The target was a biotin/lipoyl attachment domain-containing protein from Halobacteria.

Target sequence: MAGNDHLEINTADVWPEDTDENEGVVSNWFTSEGSQVEEGDTLCEIQVEKVSVDVPAPAAGTVHEIVCAEDDEFERGDILAVLEAA

Starting nanobody, numbered sequentially: QVQLVESGGGLVQPGGSLRLSCAASGFTLRRRILSWVRQAPGEGFEWVSSIFPSGSTLDGDSAKGRFTTSRDDAKNTLYLQMSNLQPEDTGVYYCATGASFYLFSGGASWGQGTQVTVSS

Predicted complex (target, then binder):
């Protein structure tokens, strides 16, 4: 049968409203690949211009892979990670 | 503008092989989960496989042992190499953003599809 759902952790879902900036950078990761997380756990912190944004897990699950590592730059709409939902 | 365009479909005999391509524009494939999905005549959609940003894959039952999903990041193109094709593999093959079950909850972008026909 079908496998587990995999969710994209998309920067567009957490983008700050007060900026015209289209680029950001990962400040810190607080989880690693293979880590179990609960819904709402902070996965990482990103910086968009002068705004710092904590990125929460949208569901309980396992961090399947990290796409943007610490200090990686990204554009709005890029994914930061893939979560395998429980 | 975000677009996915499938190609490479055609008519093959049972046991034959085809390589499907999915060219993406408006976004970088490497930064997304991509999937192949198919629809046989008169049936619903069937997930075939997914490829993750890392390059690892997750295959559906229909793909295991016969189909290989890959990606060429330089060409921003997703591939499905199909072998040992059988009549039940006949259908329209689509590429889409998203993983296995997520494809059907909305939010996915889909191509227009490419027809694969397997018959004697």
């Amino acid at each position: 049968m079908a496998g587990n759902d995999h969710l994209e952790i998309n920067t567009a879902d957490v983008w700050p409203e007060d900026t015209d900036e289209n680029e950001g950078v990962v400040s810190n990761w607080f989880t690693s690949e293979g880590s179990q997380v609960e819904e709402g756990d902070t996965l990482c912190e990103i910086q968009v211009e002068k705004v710092s944004v904590d990125v929460p897990a949208p569901a309980a699950g396992t961090v399947h892979e990290i796409v943007c590592a610490e200090d990686d730059e990204f554009e709005r709409g890029d994914i930061l990670a893939v979560l395998e939902a429980a | 503008q975000v677009q996915l365009v499938e190609s490479g479909g055609g008519l093959v005999q049972p046991g034959g092989s085809l390589r499907l391509s999915c060219a993406a524009s408006g976004f970088t494939l490497r930064r997304r989960i991509l999937s192949w999905v198919r629809q046989a005549p008169g049936e619903g959609f069937e997930w075939v496989s997914s490829i993750f940003p890392s390059g690892s894959t997750l295959d559906g039952d229909s793909a295991k042992g016969r189909f290989t999903t890959s990606r060429d990041d330089a060409k921003n193109t997703l591939y499905l190499q199909m072998s040992n094709l059988q009549p039940e593999d006949t259908g329209v093959y689509y590429c889409a953003t998203g993983a296995s079950f997520y494809l059907f909850s909305g939010g996915a972008s889909w191509g227009q599809g490419t027809q694969v026909t397997v018959s004697s």

All structures and binding effects here came from computation, not experiment.

## Variant 1

The binder's phenylalanine 52 went to leucine, proline 53 to serine and phenylalanine 101 to aspartate. In CDR2, Phe52 had touched target His6, His64 and Val82, and Pro53 target Glu65 and Val67; in CDR3, Phe101 had covered target Ala2, Gly3 and Asp5. Predicted affinity fell sharply. No reliable binding mode emerged, perhaps because too much nonpolar surface disappeared at once.

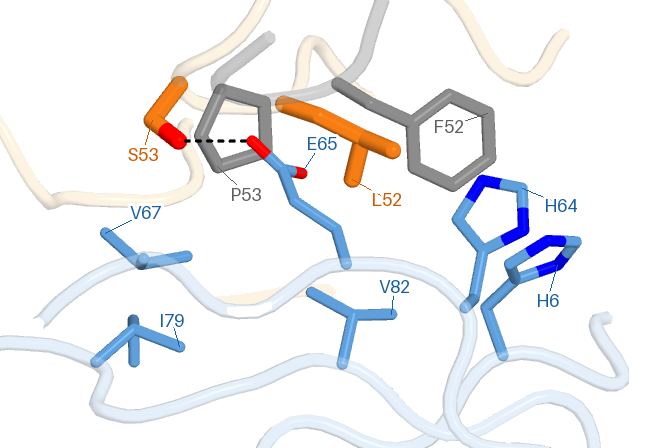
Proline 53 to serine and phenylalanine 52 to leucine (old gray, new orange), near target His6, Val67 and Val82 (blue). These views use one predicted model apiece and draw its polar contacts as dashes; only those that persist from model to model count as bonds in the text.

## Variant 2

Phenylalanine 101, lying against the target's N-terminus, was mutated alone to leucine. The modelled interface improved, making this the baseline. Leu101 touched target Met1 and His6, its backbone hydrogen-bonded to Asp5 and His6, and binder Ala99 paired backbones with target Glu8. The smaller side chain probably let CDR3 align with that strand.

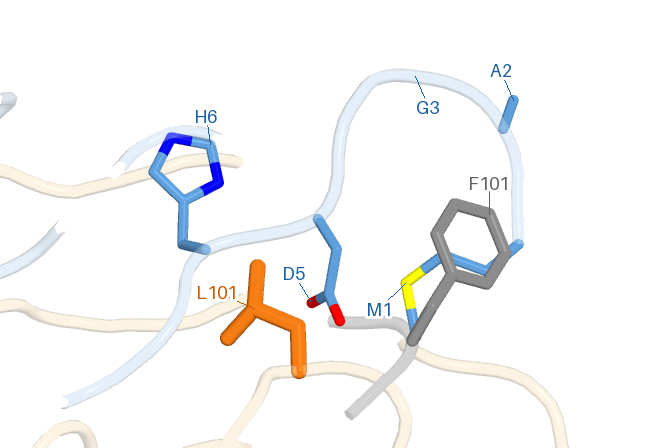
Phenylalanine 101 to leucine, near target Met1, Asp5 and His6.

## Variant 3

Serine 56 in CDR2, which only grazed target His64 and Glu65, became glycine. This was predicted to be harmless but no improvement, so the baseline stayed. Gly56 made no lasting contact, suggesting the serine had contributed little.

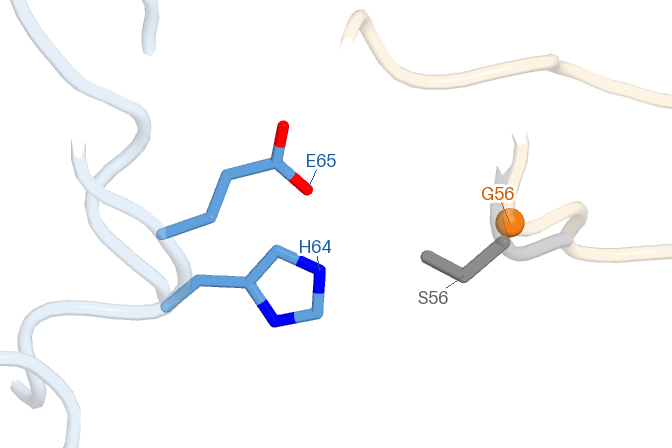
Serine 56 to glycine, near target His64 and Glu65.

## Variant 4

Leucine 58, a CDR2 residue just reaching target His6, became phenylalanine. The variant was far less likely to bind, by the model. It could not be placed confidently; the ring may have crowded its neighbours.

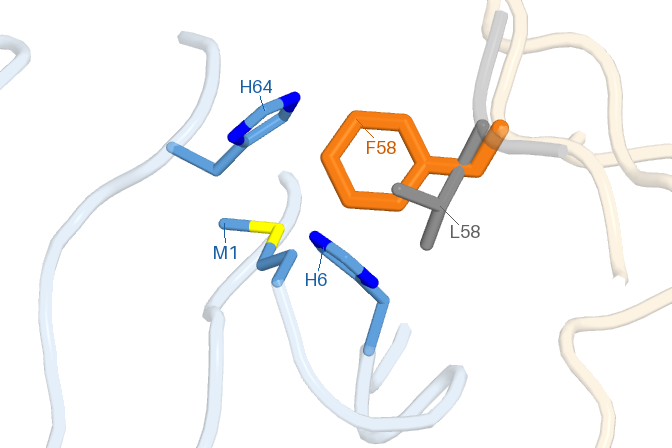
Leucine 58 to phenylalanine, near target Met1, His6 and His64.

## Variant 5

Leucine 101, which rested on target Met1 and His6, was shortened to alanine. Predicted affinity fell. Ala101 touched only target Asp5, and binder Ala99 lost its backbone bond to target Glu8, so some bulk here apparently steadied the loop.

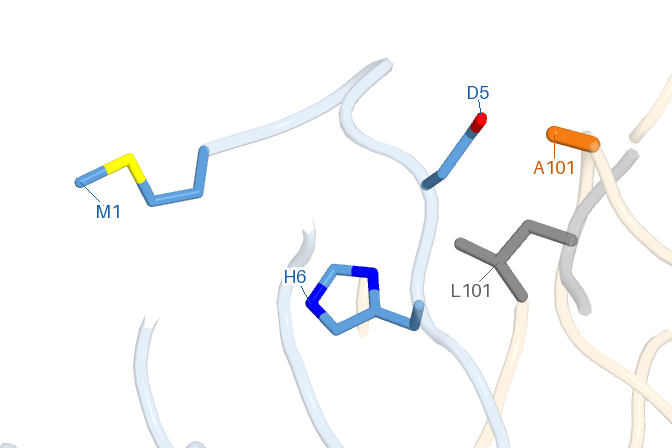
Leucine 101 to alanine, near target Met1, Asp5 and His6.

## Variant 6

Proline 53, seated on target Val67 and Ile79 in the baseline, became alanine. This was predicted to be very harmful. No convincing complex formed; proline likely both filled that hydrophobic patch and stiffened CDR2.

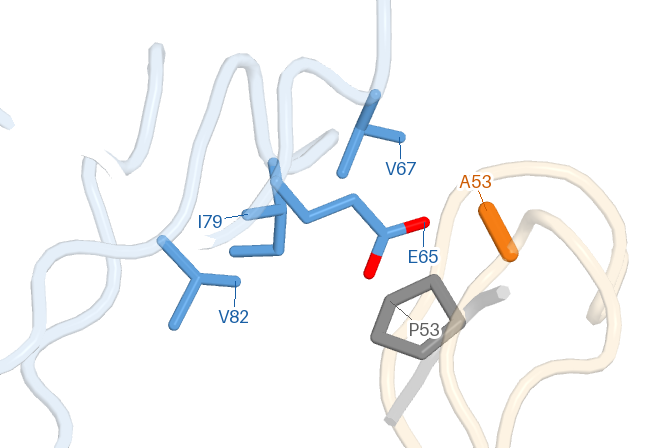
Proline 53 to alanine, near target Val67, Ile79 and Val82.

## Variant 7

Isoleucine 33 in CDR1 became lysine. It had contacted target His6, Glu8 and Val82, with a backbone hydrogen bond to Glu8. Predicted affinity fell steeply, and no dependable pose remained. Partly burying a charge probably cost more than the nearby glutamate could repay.

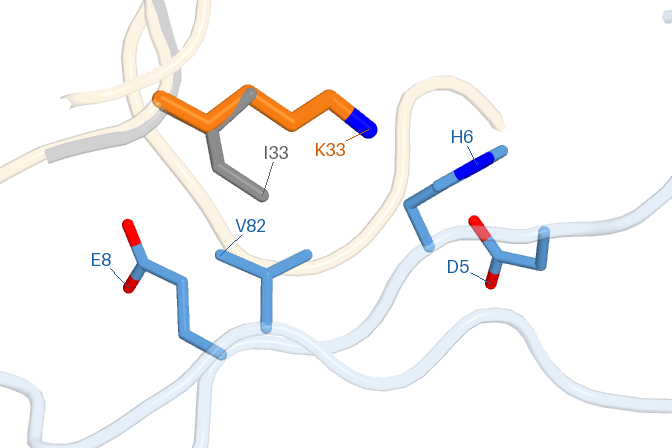
Isoleucine 33 to lysine, overlaid on the earlier pose, near target His6, Glu8 and Val82.

## Variant 8

Serine 100 in CDR3, hydrogen-bonded to target Asp5, became arginine. The modelled interface deteriorated. Arg100 bonded to Asp5 only through its backbone, while binder Ala99 lost its bond to target Glu8. In this loop, the arginine seemed unable to use its charge.

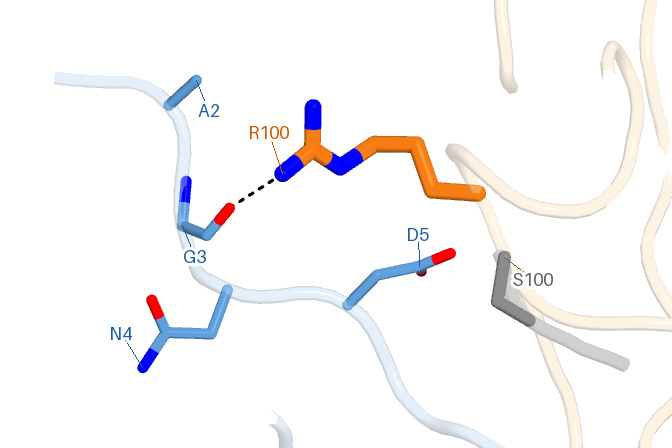
Serine 100 to arginine, near target Asn4 and Asp5, with the old binder overlaid on the new pose.

## Variant 9

Arginine 31 in CDR1, salt-bridged to target Asp78, became lysine. Predicted affinity rose, and the mutation joined the baseline. Lys31 still lay against Asp78 and gained a backbone-to-backbone hydrogen bond with target Ile79. Its slimmer tip may have let the main chains approach.

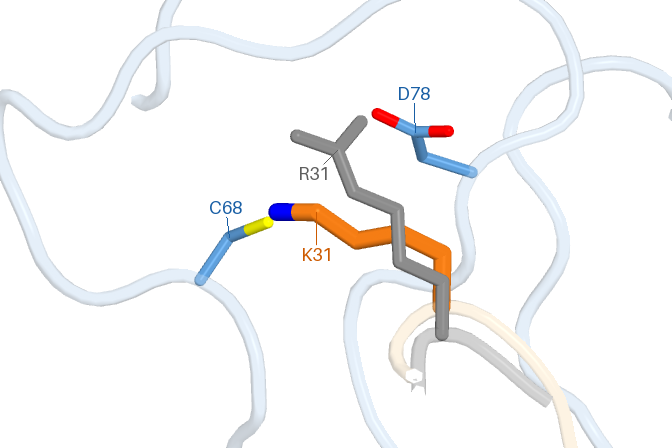
Arginine 31 to lysine, near target Cys68 and Asp78.

## Variant 10

This variant took arginine 32 to tyrosine, glycine 98 to aspartate, leucine 101 to tyrosine and tyrosine 102 to glutamate. Arg32 in CDR1 had salt-bridged target Glu8, which Gly98 brushed, while Leu101 and Tyr102 held the target's N-terminal stretch. The combination was predicted to be harmful.

The binder shifted: Tyr32 met target Gly77 and Ile79, Asp98 touched target Met1, Glu102 paired with target Arg76, and Tyr101 had no stable partner. The new salt bridge apparently could not offset losing the old one and several backbone bonds.

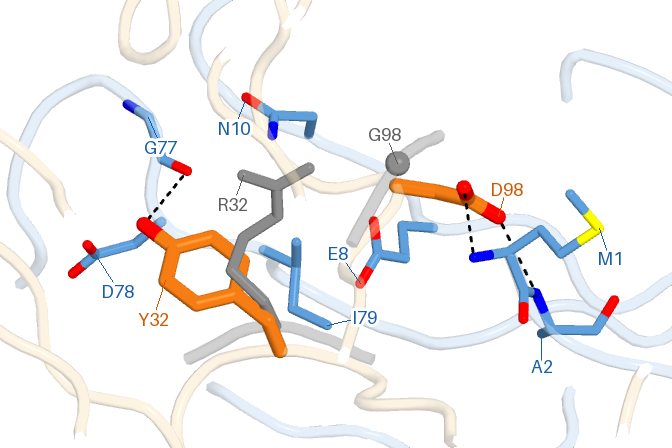
Arginine 32 to tyrosine and glycine 98 to aspartate, near target Met1, Glu8, Gly77 and Ile79.

## Variant 11

Leucine 58, still skimming target His6, became tyrosine. The modelled interface deteriorated badly. The binder moved, Tyr58 scarcely reached target His64, and CDR3 lost bonds to target Asp5 and Glu8. As with phenylalanine, a ring seemed to fit poorly in these surroundings.

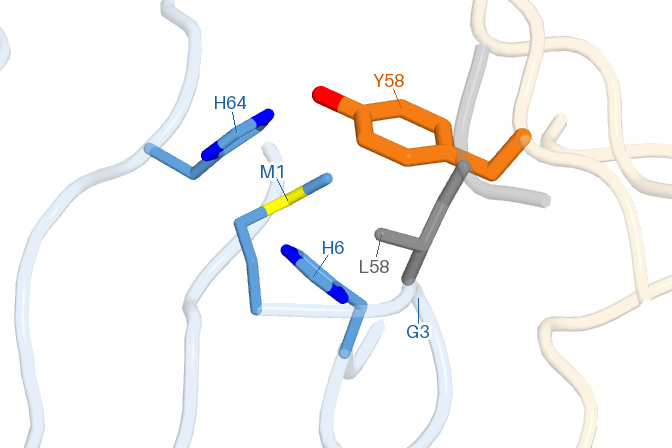
Leucine 58 to tyrosine, near target His6 and His64.

## Variant 12

Three CDR2 mutations came together: phenylalanine 52 to leucine, serine 56 to glutamate and leucine 58 to tyrosine. Phe52 had covered target His6, His64 and Val82; the other two made only glancing contacts. Predicted affinity rose, and all three entered the baseline.

Leu52 kept only target Val82, Tyr58 hydrogen-bonded to both histidines, and Glu56 bonded to target His64. Since Tyr58 alone had fared poorly, its effect depended on its companions. Plausibly, shrinking residue 52 made room for it, though Glu56 may also have mattered.

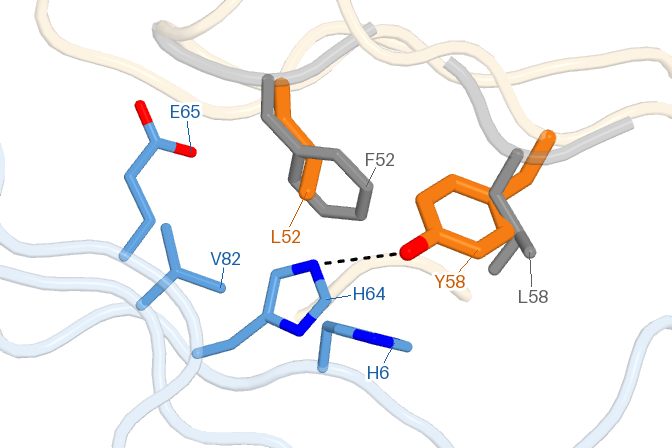
Phenylalanine 52 to leucine and leucine 58 to tyrosine, near target His6, His64 and Val82.

## Variant 13

Lysine 31 and leucine 52 both went to tyrosine, alanine 99 to lysine and serine 100 to glutamine. Their target partners had been, respectively, Asp78 and Ile79; Val82; Glu8; and Asp5 and Leu7. By the model, binding became much less likely.

Both tyrosines and Lys99 found contacts in a shifted pose, but Gln100 found none. Binder Arg32 swung from target Glu8 to Asp78, and binder Ile33 lost its bond to Glu8. Disturbing that anchor was a likely cause, though no single mutation could be blamed.

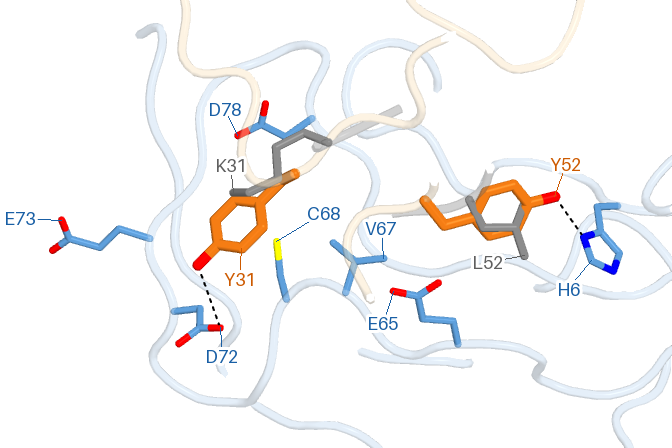
Lysine 31 and leucine 52 to tyrosine, near target His6, Val67, Cys68 and Asp78.

## Variant 14

In CDR3, alanine 99 went to serine, serine 100 to arginine, tyrosine 102 to serine and glycine 107 to asparagine. Ala99 had bonded to target Glu8, Ser100 to target Asp5, and Tyr102 to target Ala2, Gly3 and Asp5; Gly107 had no regular partner. The set was predicted to be helpful and became the baseline.

Ser99 hydrogen-bonded to the target's His6 backbone, Arg100 salt-bridged target Asp5, and Asn107 bonded to target Asp13. These gains apparently outweighed Ser102 disengaging and Leu101 losing its backbone bonds. The accompanying mutations, or the revised CDR2, may have enabled the salt bridge that Arg100 missed earlier.

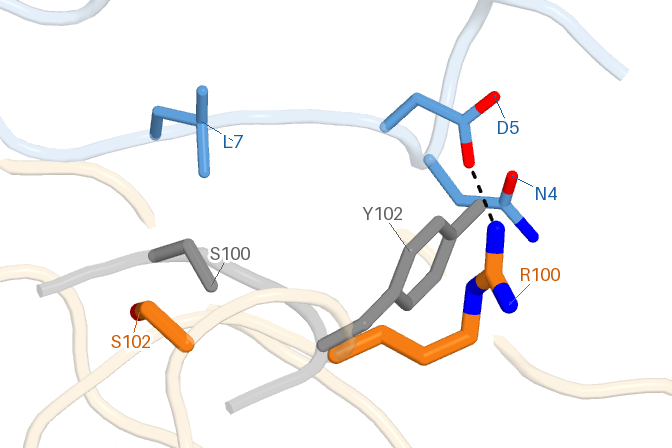
Tyrosine 102 to serine and serine 100 to arginine, near target Asp5 and Leu7, with the old binder overlaid on the new pose.

## Variant 15

Asparagine 107, hydrogen-bonded to target Asp13, became lysine. Predicted affinity held about level, and the baseline kept asparagine. Lys107 formed a salt bridge with the same aspartate, seemingly an even trade.

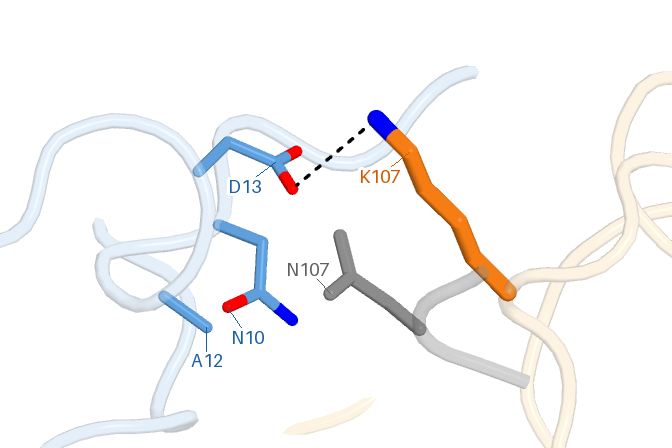
Asparagine 107 to lysine, near target Asn10, Ala12 and Asp13.

## Variant 16

Proline 53 went to serine, serine 54 to asparagine, glutamate 56 to lysine and leucine 101 to isoleucine. Pro53 had nestled among target Glu65, Val67, Ile79 and Val82, Ser54 and Glu56 had bonded to target Glu65 and His64 respectively, and Leu101 had touched target Asp5 and Leu7. The modelled interface deteriorated severely.

Ile101 preserved its contacts, but Ser53 retained only target Val67, and positions 54 and 56 lost their side-chain hydrogen bonds. The damage therefore probably lay in CDR2.

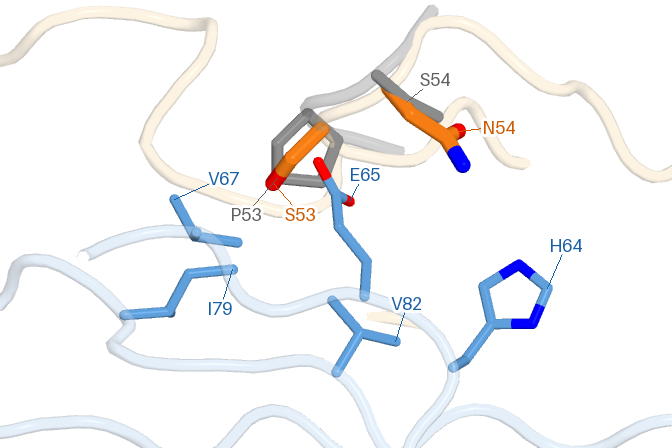
Proline 53 to serine and serine 54 to asparagine, near target Glu65, Val67, Ile79 and Val82.

## Variant 17

Leucine 52 went to alanine, serine 54 to asparagine and glutamate 56 to glutamine. Leu52 had leaned on target His6 and Val82, while the other two bonded to target Glu65 and His64. Predicted affinity fell a long way.

Ala52 and Gln56 hardly reached the target, and Asn54 traded a side-chain bond to target Glu65 for one to His64. Thinner packing and altered hydrogen bonding may both have contributed.

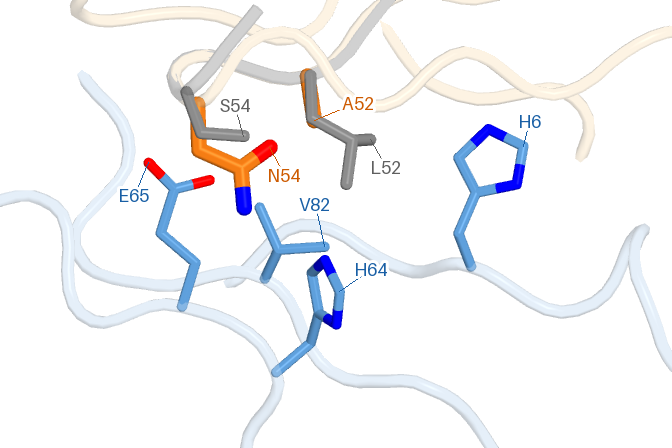
Serine 54 to asparagine and leucine 52 to alanine, near target His6, His64, Glu65 and Val82.

## What the predictions favored

Variant 14 was the best overall, with a confidently modelled interface and a far better predicted result than the starting nanobody.

Final sequence: QVQLVESGGGLVQPGGSLRLSCAASGFTLRKRILSWVRQAPGEGFEWVSSILPSGETYDGDSAKGRFTTSRDDAKNTLYLQMSNLQPEDTGVYYCATGSRLSLFSGNASWGQGTQVTVSS

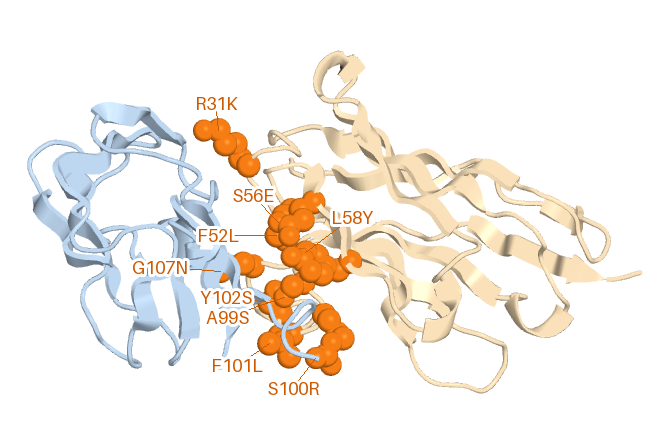
The final complex, with the target pale blue, the binder pale orange and side chains that differ from the start as orange spheres.

The predictions favored a compact hydrophobic core: binder Ile33, Leu52 and Pro53 around target Val82, with the proline also covering target Val67 and Ile79. Around it, positive side chains faced the target's acids: Lys31 at Asp78, Arg32 at Glu8 and Arg100 at Asp5. Binder Ser54, Glu56, Ser99 and Asn107 supplied hydrogen bonds to target Glu65, His64, His6 and Asp13, respectively. At binder position 101, medium-sized leucine was preferred to phenylalanine or alanine, while position 107 tolerated lysine.

The models argued against a lysine at binder position 33, replacing Pro53, stripping CDR2 of packing and hydrogen bonds, or pulling Arg32 off target Glu8. They favored binder Tyr58 and Arg100 only alongside other mutations, and disfavored adding either alone.